# Designing a small binder for flagellar FliJ

The target is FliJ, a flagellar protein, here from Ectothiorhodospiraceae. The binding site is a mostly helical surface where aromatic and other nonpolar side chains lie among polar and charged ones. All structures and outcomes described here are computed, and none comes from an experiment.

Target sequence: MNRSARLQPVQRLAGDKADEAGRELAEARQKLDAQRQQLQQLMTFRQEYAQQLQDQNGGINAARLRDFNAFISRIDQAIQQQHKAVAEARRAVEAQRQDWLDAYSHSRAVDRVVDRFRDEEQRAADRREQLQLDELARRTYTNPLLGS

Starting 64-residue binder: SEEEENRLIARILGNVGLTMRLTGEPLTEERILGYMQLPAELAGGPSEEKMKEHAKAFLKRVNQ

Predicted starting complex, target first:
Amino acid sequence: MNRSARLQPVQRLAGDKADEAGRELAEARQKLDAQRQQLQQLMTFRQEYAQQLQDQNGGINAARLRDFNAFISRIDQAIQQQHKAVAEARRAVEAQRQDWLDAYSHSRAVDRVVDRFRDEEQRAADRREQLQLDELARRTYTNPLLGS
Amino acid sequence: SEEEENRLIARILGNVGLTMRLTGEPLTEERILGYMQLPAELAGGPSEEKMKEHAKAFLKRVNQ
Repeated sequence: MNRSARLQPVQRLAGDKADEAGRELAEARQKLDAQRQQLQQLMTFRQEYAQQLQDQNGGINAARLRDFNAFISRIDQAIQQQHKAVAEARRAVEAQRQDWLDAYSHSRAVDRVVDRFRDEEQRAADRREQLQLDELARRTYTNPLLGS
Repeated sequence: SEEEENRLIARILGNVGLTMRLTGEPLTEERILGYMQLPAELAGGPSEEKMKEHAKAFLKRVNQ
């Protein structure tokens, strides 16, 4: 078994590991996108809720205003929690991106070594074939009865 | 229209429910309806019965 063929299991494993890291990165990015969408949803809701109070400023009593302000405070608490969730998801994406870069770089390096060995083996095989054809031609010339 | 009203109620419920979950507040029909009341009134007010119907359906989905 030649050197390029011996490396094929290693090449396949490195490729599979890079593919798995790519899927894990995609999943982390999808989670980050979901957390960002929830943050935007809360921020839009807060803005609309606060705008409704401004539009009703002359018509709302003190008890209702207190209930409104209490709920705005809860929305702000939810926004604060969601900022933390986005930051955690961003860190997870950065970690997965580093893992993916490492696995991809390793897989590419193995690919290059396999390709180099295969090219060297092909050139060596071509040279051997040429030498065999040259030797056969020499034998045919030296012994014409065999060569005819 | 009734479709527009249903979409409005669903949007308010979704935002109220998300807020209550993130702050650790228990999701009960009474508390959800209390929070919905002002936004629903300002938006041209679905009936109280319609809000209760949507809140019950929401809680059923959330608890599954």

The binder meets the site with its first two helices and the loop between them. Each round mutates the template, meaning the best design so far, and compares the variant against it.

## Round 1

Does mutating binder Pro39 to Asp reduce predicted affinity for the target? Yes, it reduces it sharply. In the second helix, Pro39 rests against the target's Tyr49, whereas the variant has no reliable bound pose. Trading a nonpolar ring for a charge may cost a contact that this particular template depends on.

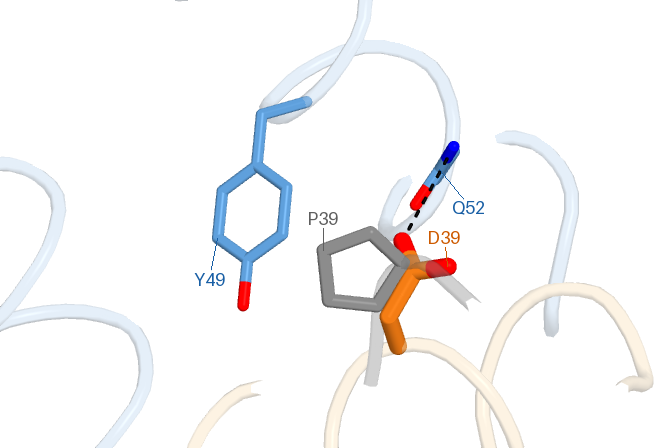
Binder Pro39 to Asp beside target Tyr49 and Gln52, with the old side chain gray, the new one orange and target residues blue. In every panel, a dashed line is a polar contact in that particular model; the text follows the consensus of the predictions, so the two can differ.

## Round 2

Say we engineer Gln37 to Asn into the binder's second helix. Gain, loss, or no real change in predicted binding? A large loss. Gln37 only grazes the target's Arg64, yet shortening it leaves the binder without a dependable placement. So faint a contact does not explain the result.

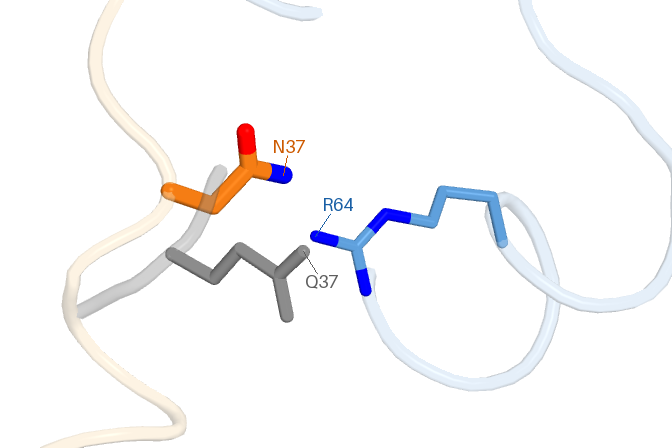
Binder Gln37 to Asn near target Arg64, with the variant overlaid on the earlier design's pose.

## Round 3

Is the Leu22 to Gly variant predicted to strengthen or weaken binding? It is predicted to weaken it. Leu22, in the binder's first helix, lies against the target's Ala78, and with glycine the pose becomes uncertain. Glycine offers no side chain for packing and tends to loosen helices, and either effect could contribute.

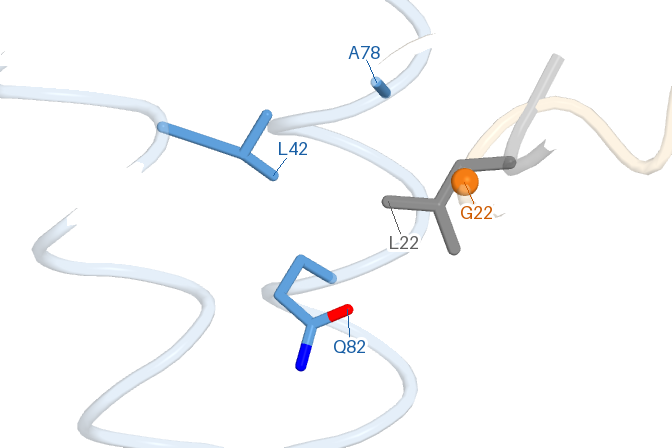
Binder Leu22 to Gly near target Leu42, Ala78 and Gln82.

## Round 4

Do the binder mutations Leu18 to Ile and Leu42 to Phe together reduce predicted affinity? No, they leave it about as is. In the first helix, Ile18 keeps the contacts with target Gln38 and Leu42. In the second, Phe42 still meets target Gln52 and Gln56 and also reaches Phe68. Binder Thr19 and Leu22 pick up target Ala78 and Gln81, respectively. The extra contacts bring no clear benefit, and the template stays.

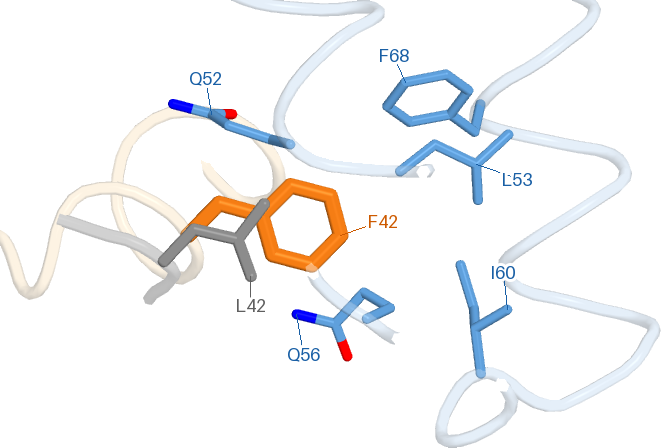
Binder Leu42 to Phe among target Gln52, Leu53, Gln56, Ile60 and Phe68.

## Round 5

Suppose the binder carries Leu38 to Asp. Does predicted binding gain, lose or hold steady? It loses heavily. Leu38 projects from the second helix against the target's Tyr49 and Phe68, while the aspartate variant finds no convincing pose. Burying a carboxylate among aromatic rings probably strips away its water with little in return.

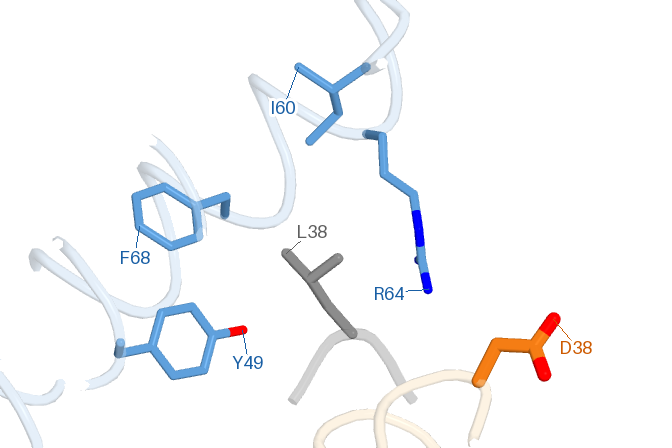
Binder Leu38 to Asp near target Tyr49, Ile60, Arg64 and Phe68, with the variant overlaid on the earlier pose.

## Round 6

Is binder Thr19 to Ser expected to strengthen or weaken binding? It is expected to weaken it. Thr19, in the first helix, nestles against target Phe71, Arg74 and Ile75, and with serine the binder's placement is in doubt. Serine keeps the hydroxyl but lacks the methyl group, suggesting that nonpolar bulk matters here.

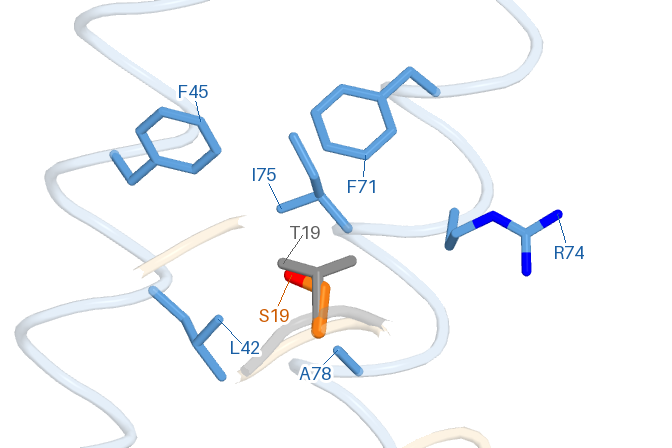
Binder Thr19 to Ser among target Phe45, Phe71, Arg74, Ile75 and Ala78.

## Round 7

Does pairing Leu22 to Val with Pro39 to Glu reduce the binder's predicted affinity? Yes, by a wide margin. The original residues touch target Ala78 and Tyr49, respectively, and the variant cannot be placed with confidence. The acid at position 39 echoes round 1, but valine also suits helices less well than leucine, and their effects cannot be separated.

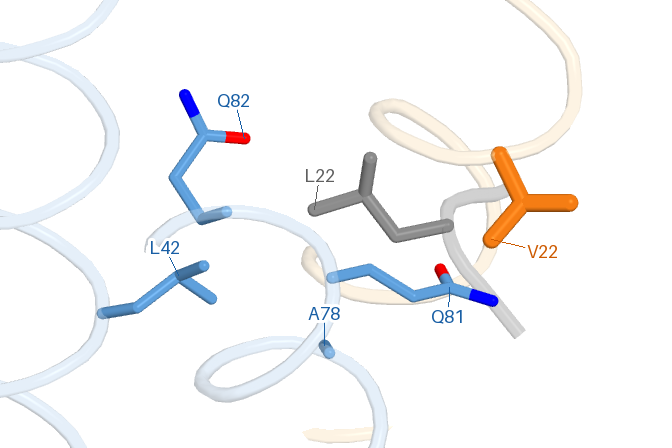
Binder Leu22 to Val near target Leu42, Ala78, Gln81 and Gln82.

## Round 8

Say we put Thr23 to Glu into the binder. Gain, loss, or no real change in modelled binding? A large loss. Thr23 sits late in the first helix against target Arg74, Gln77 and Ala78. Glutamate might in principle pair with the arginine, but no trustworthy pose emerges. The spot may be too tight for a long, charged side chain.

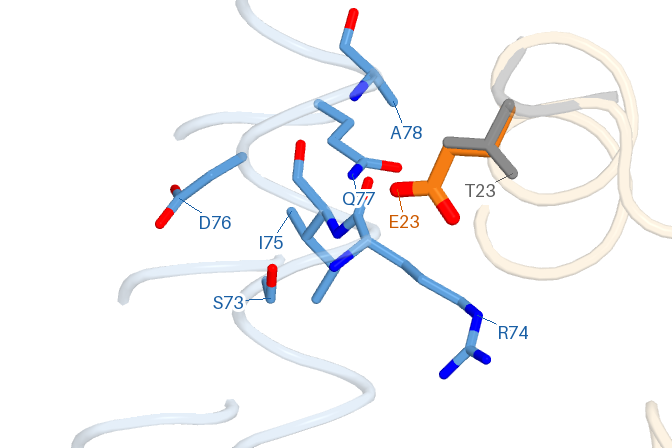
Binder Thr23 to Glu near target Arg74, Gln77 and Ala78, with the variant overlaid on the earlier pose.

## Round 9

Is the binder's Asn15 to Trp mutation predicted to strengthen or weaken binding? It is predicted to weaken it. From the first helix, Asn15 hydrogen-bonds to target Gln41 and leans on Phe45. The tryptophan variant has no well-defined pose, perhaps because a bulky ring cannot reproduce the small amide's bonding geometry.

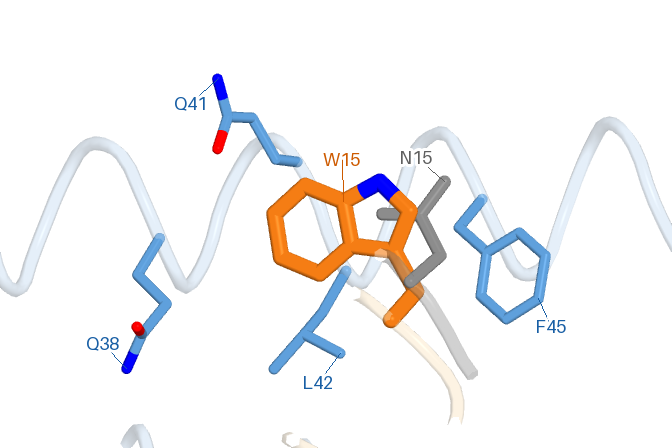
Binder Asn15 to Trp near target Gln38, Gln41, Leu42 and Phe45.

## Round 10

Does binder Tyr35 to Glu reduce computed affinity? Yes, it reduces it. Tyr35, in the second helix, packs against target Phe71 and Arg74 and also hydrogen-bonds to that arginine. With glutamate, the bound arrangement is unresolved. A complementary charge seems a poor substitute for a residue that supplies both an aromatic face and a hydroxyl.

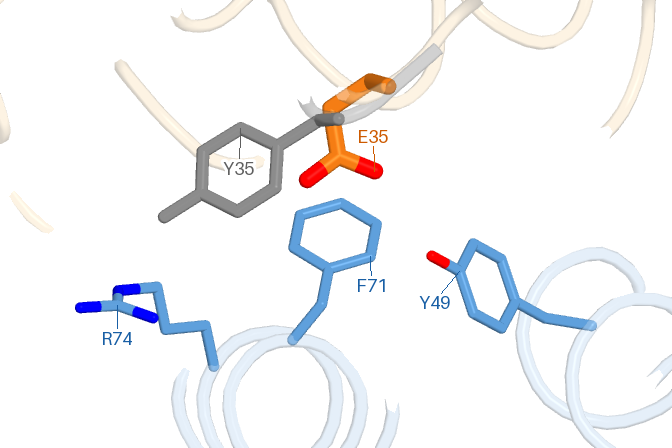
Binder Tyr35 to Glu near target Tyr49, Phe71 and Arg74, with the variant overlaid on the earlier pose.

## Round 11

Say we engineer both Leu22 to Ala and Glu41 to Asp into the binder. Gain, loss, or no real change in predicted binding? No real change. Ala22 still touches target Ala78, and Asp41, in the second helix, preserves the salt bridge to target Arg64. Binder Val16 does lose its contact with target Phe71. Set beside round 3, this suggests that a small, helix-friendly side chain can suffice at position 22. The template is kept.

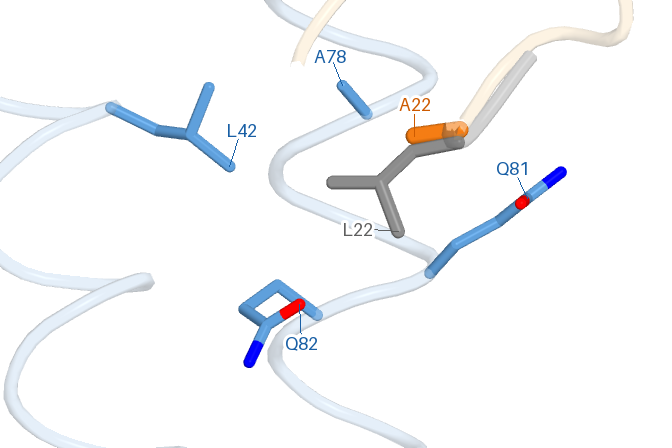
Binder Leu22 to Ala near target Leu42, Ala78, Gln81 and Gln82.

## Round 12

Is the Thr19 to Val variant predicted to strengthen or weaken binding? It is predicted to strengthen it greatly. Binder Val19 retains threonine's contacts with target Phe71, Arg74 and Ile75 and adds Phe45 and Ala78. Binder Leu22 also reaches the target's Leu42.

Valine has nearly the shape of threonine, with a methyl in place of the hydroxyl. Together with the serine result, this points to a hydrophobic pocket that favors carbon over a buried polar group. The variant becomes the template.

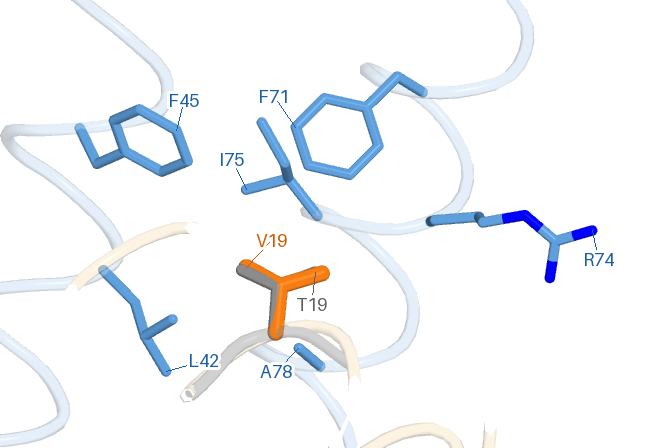
Binder Thr19 to Val among target Phe45, Phe71, Arg74, Ile75 and Ala78.

## Round 13

Does binder Asn15 to His reduce predicted affinity? Yes, it lowers it. Histidine keeps the packing against target Phe45 but loses the hydrogen bond to target Gln41. Both rings tried here fare worse than asparagine, which suggests that the compact amide's fit matters. The template keeps Asn15.

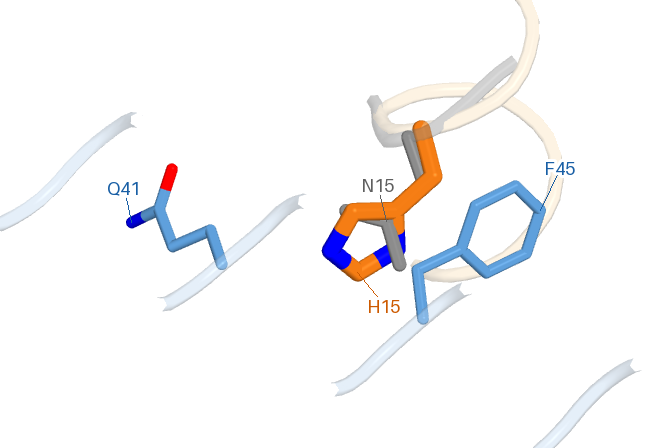
Binder Asn15 to His beside target Gln41 and Phe45.

## Round 14

Suppose the binder takes on Leu13 to Val and Gln37 to Arg. Gain, loss, or no real change in predicted binding? A gain. Position 13, in the first helix, has no lasting target contact before or after, and Arg37 gives up glutamine's glancing touch on target Arg64. Meanwhile, binder Leu42 trades target Gln52 for the nonpolar Ile60 and Phe68.

The benefit may be indirect, through how the second helix settles, and neither mutation can be credited alone. Both join Val19 in the template.

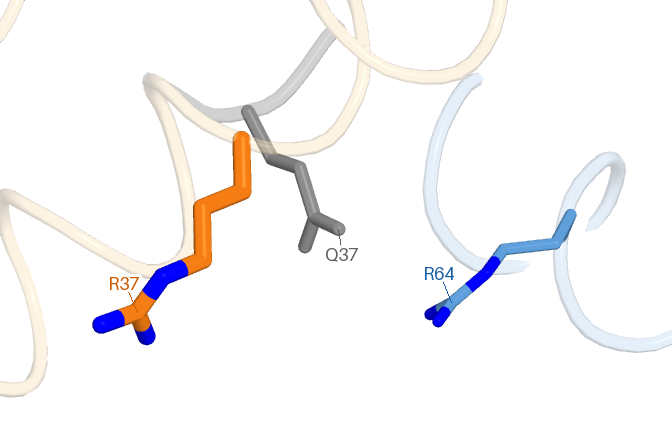
Binder Gln37 to Arg near target Arg64.

## Round 15

On the current template, is binder Pro39 to Asp predicted to strengthen or weaken binding? Neither, as predicted binding stays about the same. Proline packs against target Tyr49 and Gln52, which aspartate only brushes. Binder Leu42 picks up both but loses target Ile60, while binder Val19 loses target Phe71 and binder Leu22 gains target Gln81.

The same mutation is very costly in round 1, so the improved template may depend less on this proline. With nothing gained, Pro39 stays.

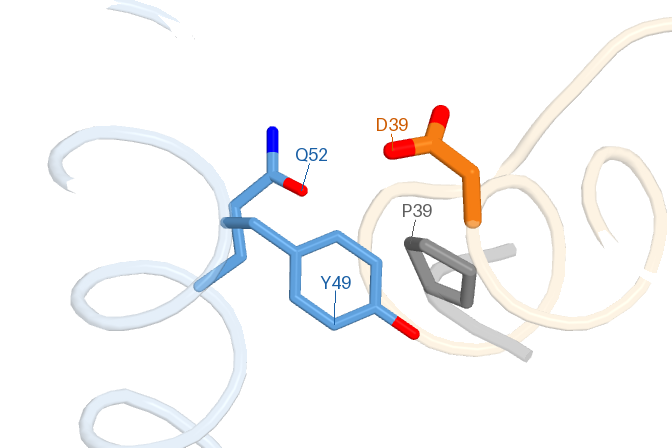
Binder Pro39 to Asp beside target Tyr49 and Gln52.

## Round 16

Do Glu25 to Ala and Leu38 to Thr together reduce the binder's predicted affinity? Yes, steeply. In the binder's loop, Glu25 packs against target Arg74 and forms a salt bridge with it, whereas alanine hardly reaches it. Leu38 meets target Asp67 and Phe68, and the smaller, more polar threonine meets Tyr49 and Phe68. Binder Tyr35 gains packing against target Arg74, but binder Leu42 loses target Ile60.

The missing charge pair, the reduced hydrophobic bulk or both could be responsible. Neither mutation is kept.

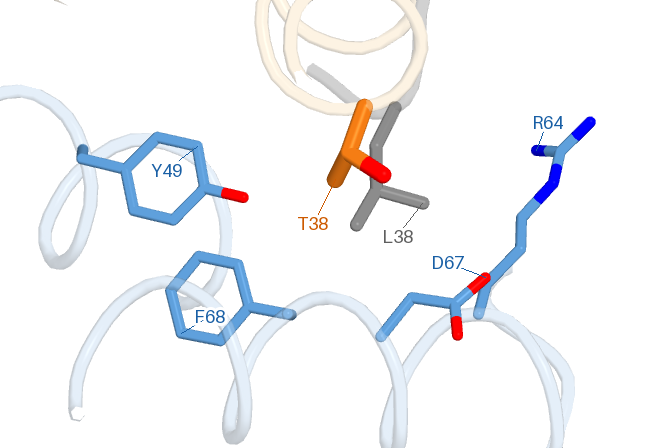
Binder Leu38 to Thr among target Tyr49, Arg64, Asp67 and Phe68.

## Round 17

Say we combine Pro39 to Asp with His54 to Phe in the binder. Gain, loss, or no real change in predicted binding? No real change. Position 54, in the third helix, makes no steady target contact with either side chain. Asp39 again only skims target Tyr49 and Gln52, binder Leu42 again takes them up in place of target Ile60, and binder Val19 loses target Phe71. The likeness to round 15 suggests that Phe54 adds little, and the template stands.

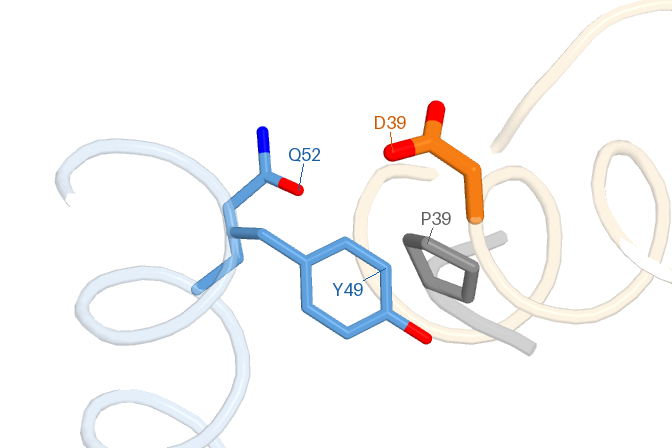
Binder Pro39 to Asp next to target Tyr49 and Gln52.

## The resulting design

The best design comes from round 14 and carries Leu13 to Val, Thr19 to Val and Gln37 to Arg. It is predicted to bind far better than the starting design, with a confidently modelled interface.

Its sequence: SEEEENRLIARIVGNVGLVMRLTGEPLTEERILGYMRLPAELAGGPSEEKMKEHAKAFLKRVNQ

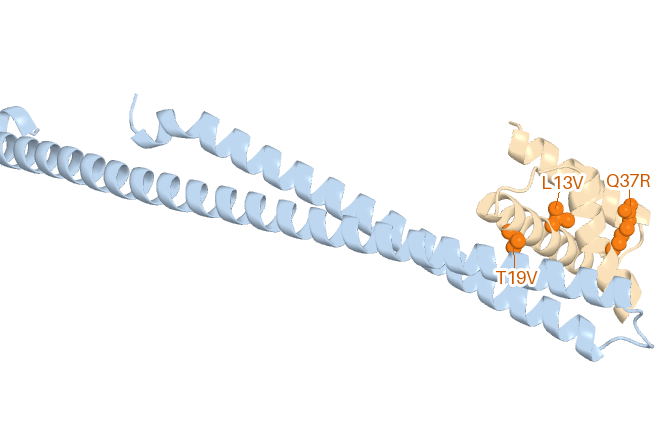
The whole final complex, with the target pale blue, the binder pale orange and the side chains that differ from the start as orange spheres.

## What this target wants from a binder

Above all, the predictions favor a compact hydrophobic side chain at binder position 19, where valine fits among target Phe45, Phe71, Ile75 and Ala78. Binder Leu38 and Leu42 form a second nonpolar patch around target Phe68. Val13 and Arg37 are favored as a pair, although neither steadily contacts the target.

Around this core, the predictions favor a small amide at binder position 15 for target Gln41, tyrosine at 35 for target Phe71 and Arg74, and threonine over glutamate at 23. The best design also keeps salt bridges from binder Arg11, Glu25 and Glu41 to target Glu48, Arg74 and Arg64, respectively, though none is tested alone.

The changes to avoid, by these predictions, are acids at binder positions 23, 35 and 38, rings at 15, serine at 19, glycine at 22 and asparagine at 37. Aspartate at 39 is tolerated only in the improved template, so a mutation's predicted effect can depend on the design that carries it.